# Shaping a minibinder for GreB, substitution by substitution

The target is GreB, a bacterial transcription elongation factor.

Target sequence: MNKEKNYITPKGFKRLQDELHQLARVERPEVTKTVAWAASNGDRSENADYIYGKKRMREIDKRVRFLSSRIELAVVVDPVSVKSEKVQFGATVTIADEEDGEEKTVSIVGVDEINTEKNQISWRSPLGSSLIGKEVGDTILLKVPAGTKSYEIIEIEYVSIE

Starting minibinder, 67 residues: SNPLFEELQELMAEGKLTPKGAYKIWQFYLMVINPENPEDFAEQMKKLQALKKAVLEEDAAEAAASQ

Predicted structure:
Amino acid sequence: MNKEKNYITPKGFKRLQDELHQLARVERPEVTKTVAWAASNGDRSENADYIYGKKRMREIDKRVRFLSSRIELAVVVDPVSVKSEKVQFGATVTIADEEDGEEKTVSIVGVDEINTEKNQISWRSPLGSSLIGKEVGDTILLKVPAGTKSYEIIEIEYVSIE
Amino acid sequence: SNPLFEELQELMAEGKLTPKGAYKIWQFYLMVINPENPEDFAEQMKKLQALKKAVLEEDAAEAAASQ
Repeated sequence: MNKEKNYITPKGFKRLQDELHQLARVERPEVTKTVAWAASNGDRSENADYIYGKKRMREIDKRVRFLSSRIELAVVVDPVSVKSEKVQFGATVTIADEEDGEEKTVSIVGVDEINTEKNQISWRSPLGSSLIGKEVGDTILLKVPAGTKSYEIIEIEYVSIE
Repeated sequence: SNPLFEELQELMAEGKLTPKGAYKIWQFYLMVINPENPEDFAEQMKKLQALKKAVLEEDAAEAAASQ
């Protein structure tokens, strides 16, 4: 995997595009109107709508620039289209703790679409990067505060990531 | 050496954090690192500190209940 690219799922890419659209085409124009209205009523530091609006415009512009850059670098990879026996971007991986047999399933996604509640981890994270290139039956070692945990990869699937 | 890792070990040694609590915090850290987005990194670290606070409070409450 090329570390200079922004690998992302189709859903994550759409989410970036939707945020960019909302900020650039919806919120920014509304804030511009609010600032213009506030300026006509009084242009002093006591005008909260003016002060907040100018600050928000700067925040929006910075976020839009960031999102545009991430979208330009994006390499969209649909998890269901990947054909590999090795862990790659878009894999859903089940690992088993070799000490107690507890199983955990994680999905490997882009850095811009991490969701810990759904066990969607970045391919660049310590756990995600340790899984990349591994096969079923391989072992990974994670150093944790209480010691070292050893996990065996027991299943690799390429399925839709929600 | 990772400062969070060392802090979690110290908190366990002081009896303020259980191994399960320490693992929960550390697992969040392992899952969330985003070196490509400094702005998201700050937000991610904010969530990590909130999780750490909640876990420490839970472990302290459990210790108090066993007295």

The site has several parts. The binder's first and second helices surround a stretch of GreB made of Lys143, Val144, Pro145 and Ala146. The second helix also lies along the target's Thr116, Ile121 and Pro126. The binder's following loop and third helix reach GreB's Val111, Phe66 and the positively charged Lys62, Arg63 and Arg124.

All structures and binding effects here are predicted by computer, not measured in a laboratory. Each step starts from the running best, and its substitutions carry forward only if they improve on it.

## Step 1: Positions 26, 27 and 40

Against GreB, glutamine in place of Trp26, alanine in place of Gln27 and serine in place of Asp40 make for a far worse predicted binder.

Trp26 lies against the target's Val144 and Pro145 and hydrogen-bonds to the Lys143 backbone. Asp40 forms a salt bridge with GreB's Arg63, while Gln27 makes little contact. The variant has no reliable modelled placement. Losing the large tryptophan ring is a plausible cause, though it is not tested alone.

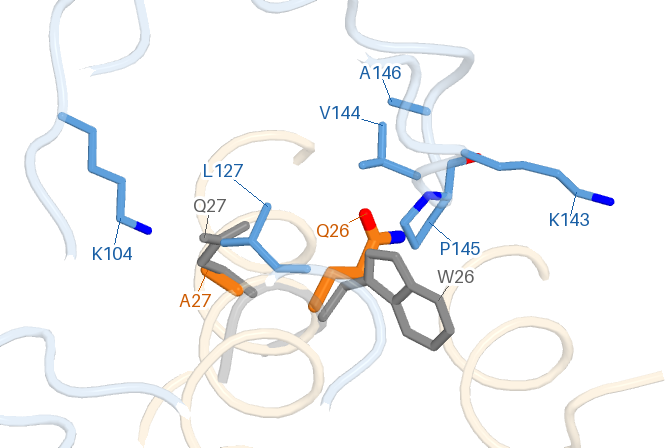
Glutamine in place of Trp26 and alanine in place of Gln27, overlaid on the earlier pose, with old side chains gray, new ones orange and target residues, including Lys143, Val144 and Pro145, blue. Dashes in these pictures mark polar contacts in a single prediction; the text follows the consensus of the predictions, so the two can differ.

## Step 2: Positions 5, 23 and 40

With serine in place of Phe5, phenylalanine in place of Tyr23 and glutamate in place of Asp40, the variant is predicted to bind more weakly than the running best.

Phe5 covers GreB's Lys143, Val144 and Pro145, a surface that little serine could hardly span. Tyr23's hydrogen bond to the target's Tyr151 and Asp40's salt bridge are also at stake. The new complex is too uncertain to show which matters.

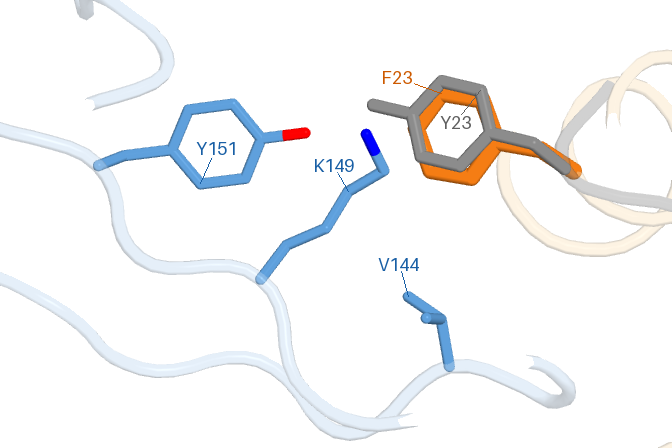
Phenylalanine in place of Tyr23, beside GreB's Val144, Lys149 and Tyr151.

## Step 3: Positions 23 and 25

For this binder, phenylalanine in place of Tyr23 with valine in place of Ile25 helps predicted binding. Both carry forward.

Phe23 still rests on the target's Val144 and Lys149 but lacks the hydroxyl that bonded to Tyr151, so that bond appears dispensable. Neither residue at position 25 touches GreB consistently. The contacts do not explain the gain, but the result suggests that step 2 suffers from its other substitutions.

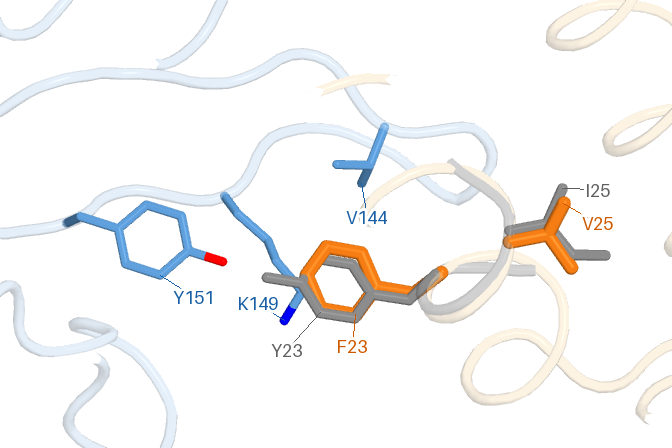
Phenylalanine in place of Tyr23 and valine in place of Ile25, with GreB's Val144, Lys149 and Tyr151.

## Step 4: Position 34

Glutamine in place of Asn34 makes for an essentially unchanged binder in the predictions, so asparagine stays.

Asn34, in the binder's loop, touches GreB's Val111 and hydrogen-bonds to its backbone. The longer glutamine bonds to Ser122 instead and touches Val111, Ile114 and Ser125. This looks like an even trade between similar amides.

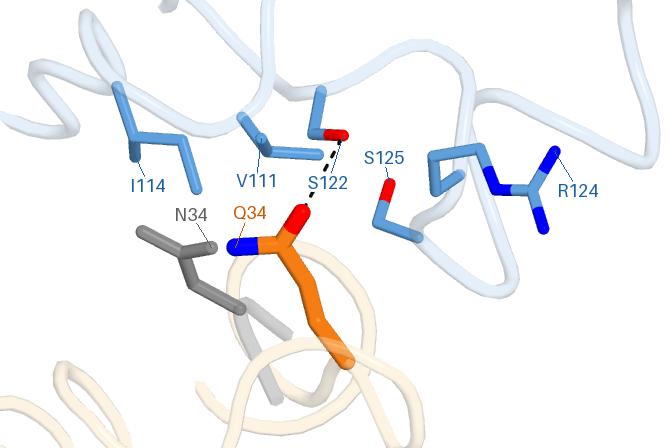
Glutamine in place of Asn34, among GreB's Val111, Ile114, Ser122 and Ser125.

## Step 5: Position 34

Set against the running best, the variant with phenylalanine in place of Asn34 is predicted to bind far more weakly.

No dependable bound arrangement emerges. Phenylalanine's side chain cannot replace the hydrogen bond to GreB's Val111, and since glutamine is tolerated, the likely problem is a bulky, rigid, nonpolar ring where an amide fits.

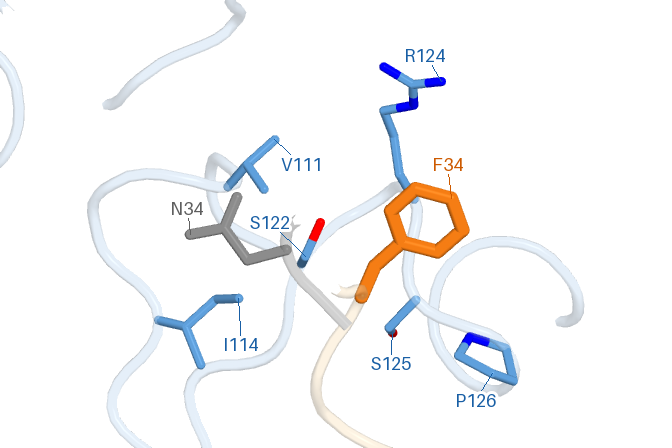
Phenylalanine in place of Asn34, near GreB's Val111, Ile114, Ser122 and Arg124.

## Step 6: Positions 28 and 32

Tyrosine in place of Phe28, together with asparagine in place of Val32, hinders computed binding.

Both original residues, in the second helix, lean on GreB's Thr116, and Val32 also meets its Ile114. Tyr28 has no lasting contact, while Asn32 hydrogen-bonds to Thr116. Nearby, the binder's Leu30 and Met31 lose touch with the target's Leu142 and Asn119, respectively. The new bond apparently fails to repay the lost packing.

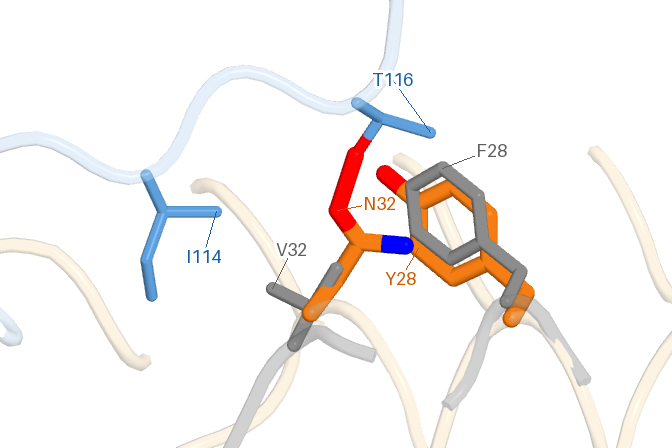
Asparagine in place of Val32 and tyrosine in place of Phe28, with GreB's Ile114 and Thr116.

## Step 7: Position 27

Against GreB, phenylalanine in place of Gln27 makes for a better predicted binder, and it joins the running best.

Glutamine only grazes the target's Lys104 and Tyr151, whereas the ring settles against Lys104 and Leu127. The binder's Phe23 now reaches Lys104 too, although Met31 loses GreB's Asn119. Lysine has a long hydrocarbon stem beneath its charge, so it and leucine probably offer a greasy surface that suits a ring better than an amide.

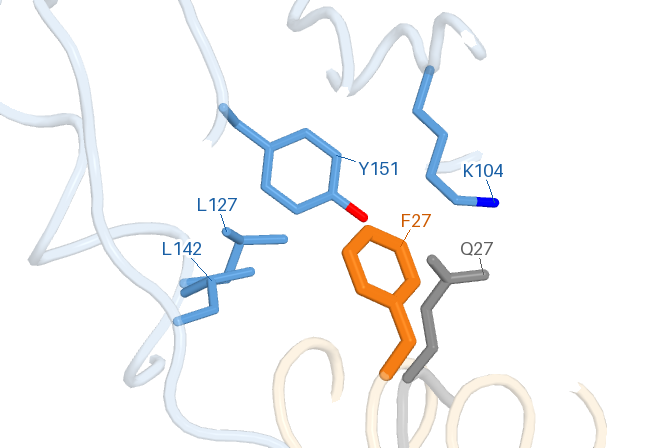
Phenylalanine in place of Gln27, with GreB's Lys104, Leu127, Leu142 and Tyr151.

## Step 8: Positions 8, 19 and 39

With arginine in place of Leu8, aspartate in place of Pro19 and tryptophan in place of Glu39, expected binding is far weaker than for the running best.

Leu8 rests on GreB's Pro145, Pro19 brushes its Ala146, and Glu39 forms salt bridges with its Lys62 and Arg63. The variant cannot be placed with confidence. A charge beside nonpolar Pro145 may be costly, but any of these substitutions could contribute.

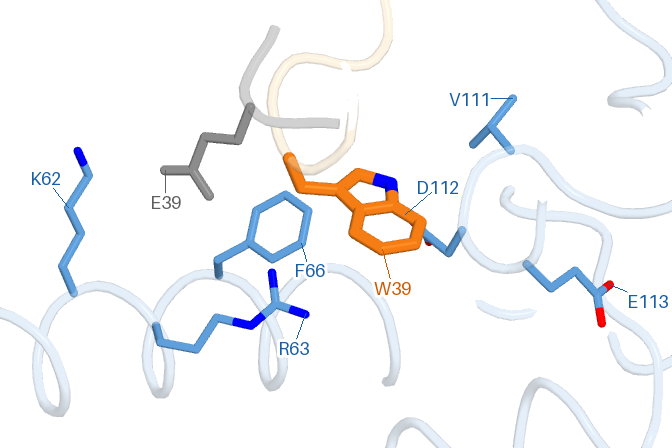
Tryptophan in place of Glu39, overlaid on the earlier pose near GreB's Lys62, Arg63 and Phe66.

## Step 9: Positions 26, 33 and 36

For this binder, leucine in place of Trp26, methionine in place of Ile33 and aspartate in place of Glu36 hinder modelled binding.

Leu26 still meets the target's Val144 and Pro145 but has no ring NH to donate to the Lys143 backbone. Met33 only skims GreB's Pro126, where isoleucine sat closely, and Asp36 retains the salt bridge to its Arg124 without the accompanying packing. The binder's Gln9 also loses its hydrogen bond to the Pro145 backbone. Several small losses may be adding up.

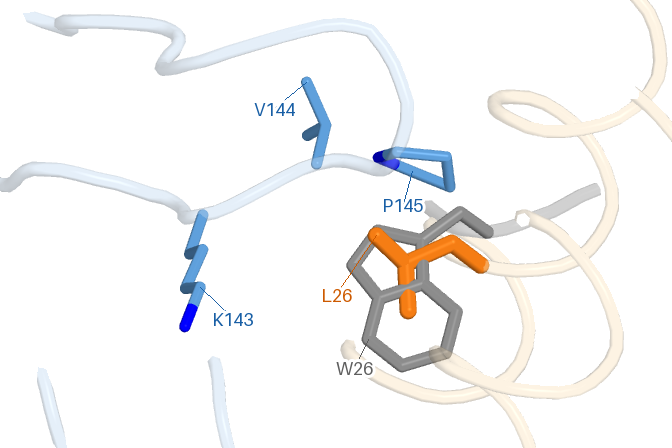
Leucine in place of Trp26, beside GreB's Lys143, Val144 and Pro145.

## Step 10: Positions 9, 30 and 39

Histidine in place of Gln9, valine in place of Leu30 and aspartate in place of Glu39 make for a far worse binder in the calculations.

Gln9 bonds to GreB's Pro145 backbone, Leu30 fits against its Pro126 and Leu142, and Glu39 pairs with its Lys62 and Arg63. Valine and aspartate are shorter and may fall short of those partners, but without a trustworthy structure that remains a guess.

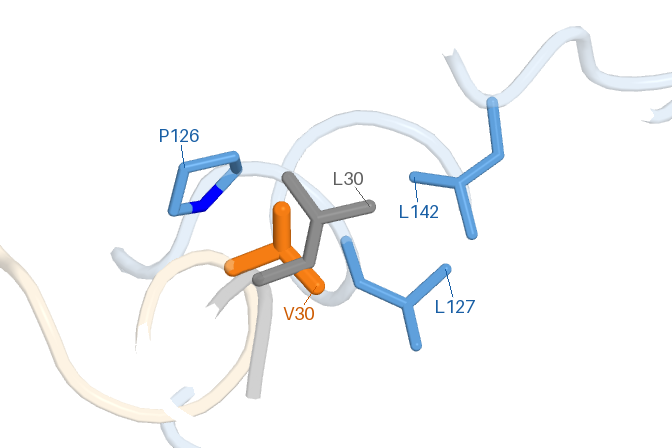
Valine in place of Leu30, with GreB's Pro126, Leu127 and Leu142.

## Step 11: Positions 22 and 34

Compared with the running best, the variant with aspartate in place of Ala22 and isoleucine in place of Asn34 is predicted to bind far more weakly.

Ala22 sits against GreB's Pro145 and Asn34 against its Val111; where the replacements sit is unresolved. Aspartate would bring charge to a nonpolar contact, and isoleucine removes the amide, as phenylalanine does in step 5. Either could be responsible.

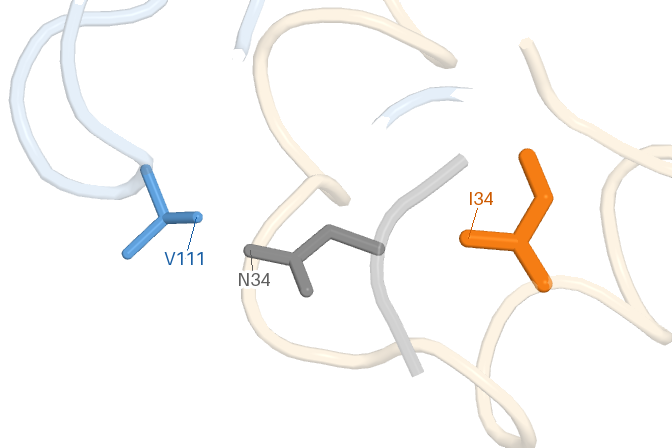
Isoleucine in place of Asn34, overlaid on the earlier pose beside GreB's Val111.

## Step 12: Positions 18, 19 and 32

Serine in place of Thr18, glutamate in place of Pro19 and threonine in place of Val32 help predicted binding, and all are kept.

Glu19 rests against GreB's Ala146, which proline scarcely reached. Position 18 stays off the interface, and position 32 remains at its fringe by the target's Thr116. Meanwhile, Asn34's packing against GreB's Val111 and Glu39's salt bridge to its Lys62 disappear. Closer contact with Ala146 may help, but this mixed picture does not settle the cause.

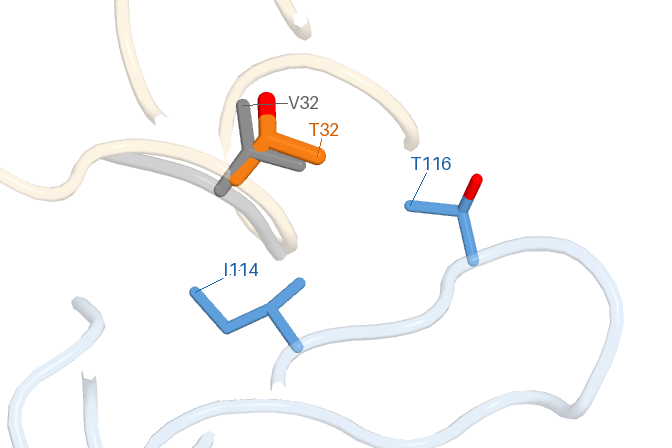
Threonine in place of Val32, near GreB's Ile114 and Thr116.

## Step 13: Positions 26 and 37

Against the target, tyrosine in place of Trp26 and isoleucine in place of Asn37 make for a worse modelled binder.

Like leucine earlier, Tyr26 keeps contact with GreB's Val144 and Pro145 but misses the Lys143 backbone bond. Ile37 touches the target's Val111, giving up asparagine's contact with Phe66 and hydrogen bond to Asp112. The binder's Ala22 also parts from Pro145. Packing alone seems a poor replacement for these well-placed polar groups.

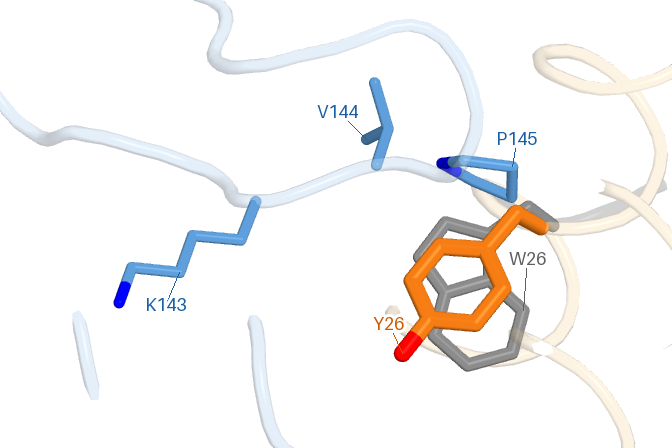
Tyrosine in place of Trp26, beside GreB's Lys143, Val144 and Pro145.

## Step 14: Positions 27 and 39

The variant with tyrosine in place of Phe27 and alanine in place of Glu39 is expected to bind more weakly than the running best.

Tyr27 holds on to GreB's Lys104 and Leu127 but loses Leu142, which Phe27 reaches by this stage. Ala39 gives up the salt bridge to the target's Arg63 and makes no regular contact instead. The cost could come from a hydroxyl in greasy surroundings, the lost bridge, or both.

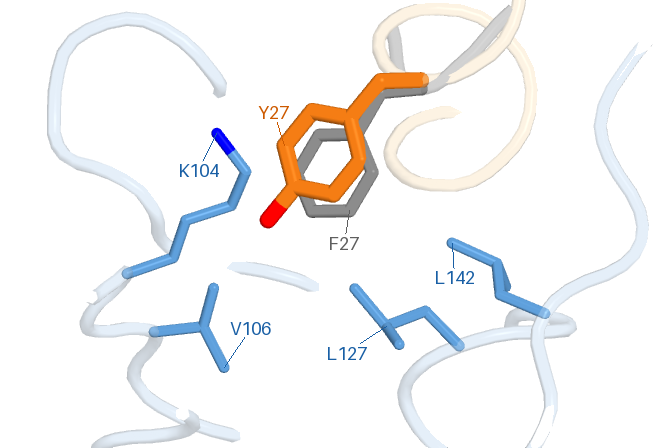
Tyrosine in place of Phe27, with GreB's Lys104, Val106, Leu127 and Leu142.

## Step 15: Positions 28 and 31

For this binder, glutamine in place of Phe28 with isoleucine in place of Met31 hinders predicted binding.

Gln28 hydrogen-bonds to GreB's Thr116, where the ring used to lie. Ile31 keeps methionine's contact with the target's Ile121 and adds Leu127, so the contacts show no obvious defect. As in step 6, exchanging packing at Thr116 for a hydrogen bond may be unfavorable, since polar groups must shed water to pair up.

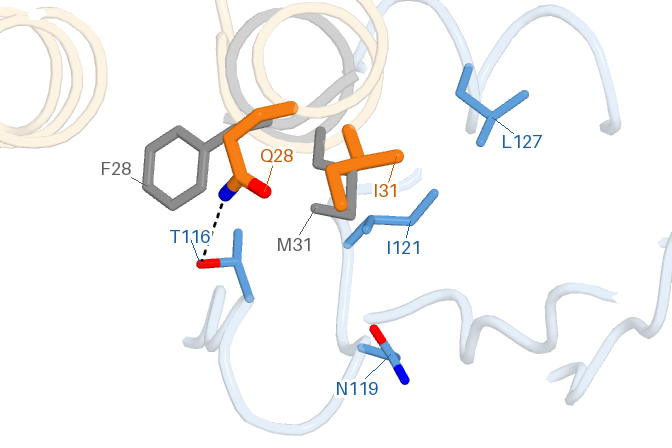
Isoleucine in place of Met31 and glutamine in place of Phe28, with GreB's Thr116, Ile121 and Leu127.

## Step 16: Positions 5, 28 and 36

Leucine in place of both Phe5 and Phe28, with tyrosine in place of Glu36, makes for a far worse computed binder.

The leucines touch the same target residues as the rings did. Tyr36 exchanges the salt bridge to GreB's Arg124 for a hydrogen bond and loses Val111, while the binder's Phe27 slips off the target's Leu142. Smaller nonpolar surfaces and a lost charge pair may contribute, though the contacts hardly explain so large a drop.

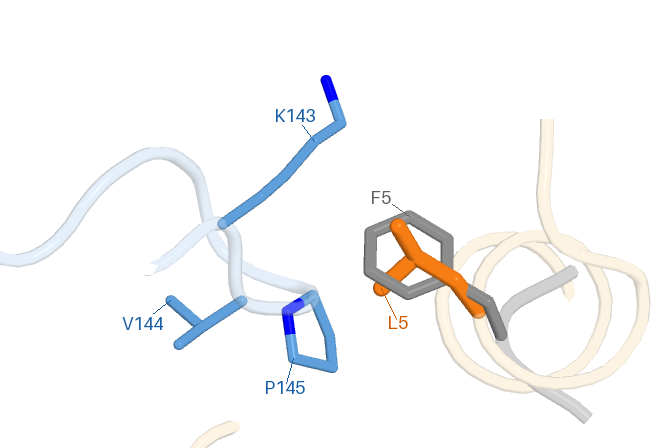
Leucine in place of Phe5, beside GreB's Lys143, Val144 and Pro145.

## Step 17: Positions 33 and 39

With valine in place of Ile33 and tyrosine in place of Glu39, the variant is predicted to bind more tightly than the running best. Both are kept.

Val33 preserves the contact with GreB's Pro126. Tyr39 gives up the salt bridge and lies against the target's Arg63 and Phe66, while the binder's Asp40 gains contact with GreB's Ile114. Aromatic rings pair well with each other and with arginine's flat charged group, which may explain the gain, although valine's share is unknown.

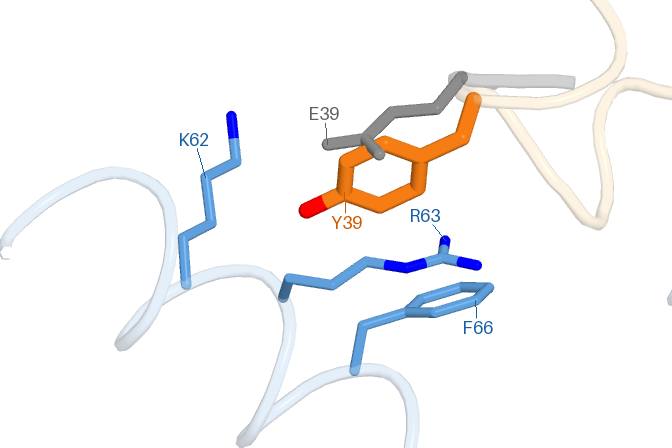
Tyrosine in place of Glu39, with GreB's Lys62, Arg63 and Phe66.

## What GreB wants from a binder

The design from step 17 is the overall best, predicted to bind far better than the start, with a confidently modelled interface. It carries Ser18, Glu19, Phe23, Val25, Phe27, Thr32, Val33 and Tyr39.

Final sequence: SNPLFEELQELMAEGKLSEKGAFKVWFFYLMTVNPENPYDFAEQMKKLQALKKAVLEEDAAEAAASQ

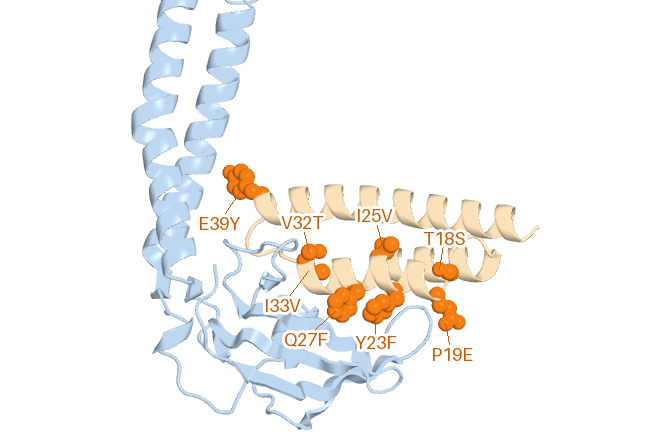
The whole final complex, with GreB pale blue, the binder pale orange and side chains that differ from the start as orange spheres.

The predictions favor a largely nonpolar cradle around GreB's Val144 and Pro145, built from the binder's Phe5, Leu8, Met12, Ala22, Phe23 and Trp26, with Gln9 and Trp26 bonding to the target's backbone. Every variant that replaces Trp26 or puts charge at position 8 or 22 fares worse, though always alongside other substitutions.

Along the second helix, they favor hydrophobic side chains at positions 27, 28, 30 and 31. Phe27, against GreB's Lys104, Leu127 and Leu142, is the only gain traced to a single substitution. Variants with more polar replacements for Phe27 or Phe28 fall behind.

In the binder's loop and third helix, they favor valine or isoleucine at 33, an amide at 34, Glu36 facing GreB's Arg124, Asn37 facing its Asp112, and tyrosine at 39 against its Arg63 and Phe66. Most of these preferences rest on combined substitutions. The clearest thing to avoid is a bulky nonpolar ring at position 34, which alone is enough to weaken predicted binding greatly.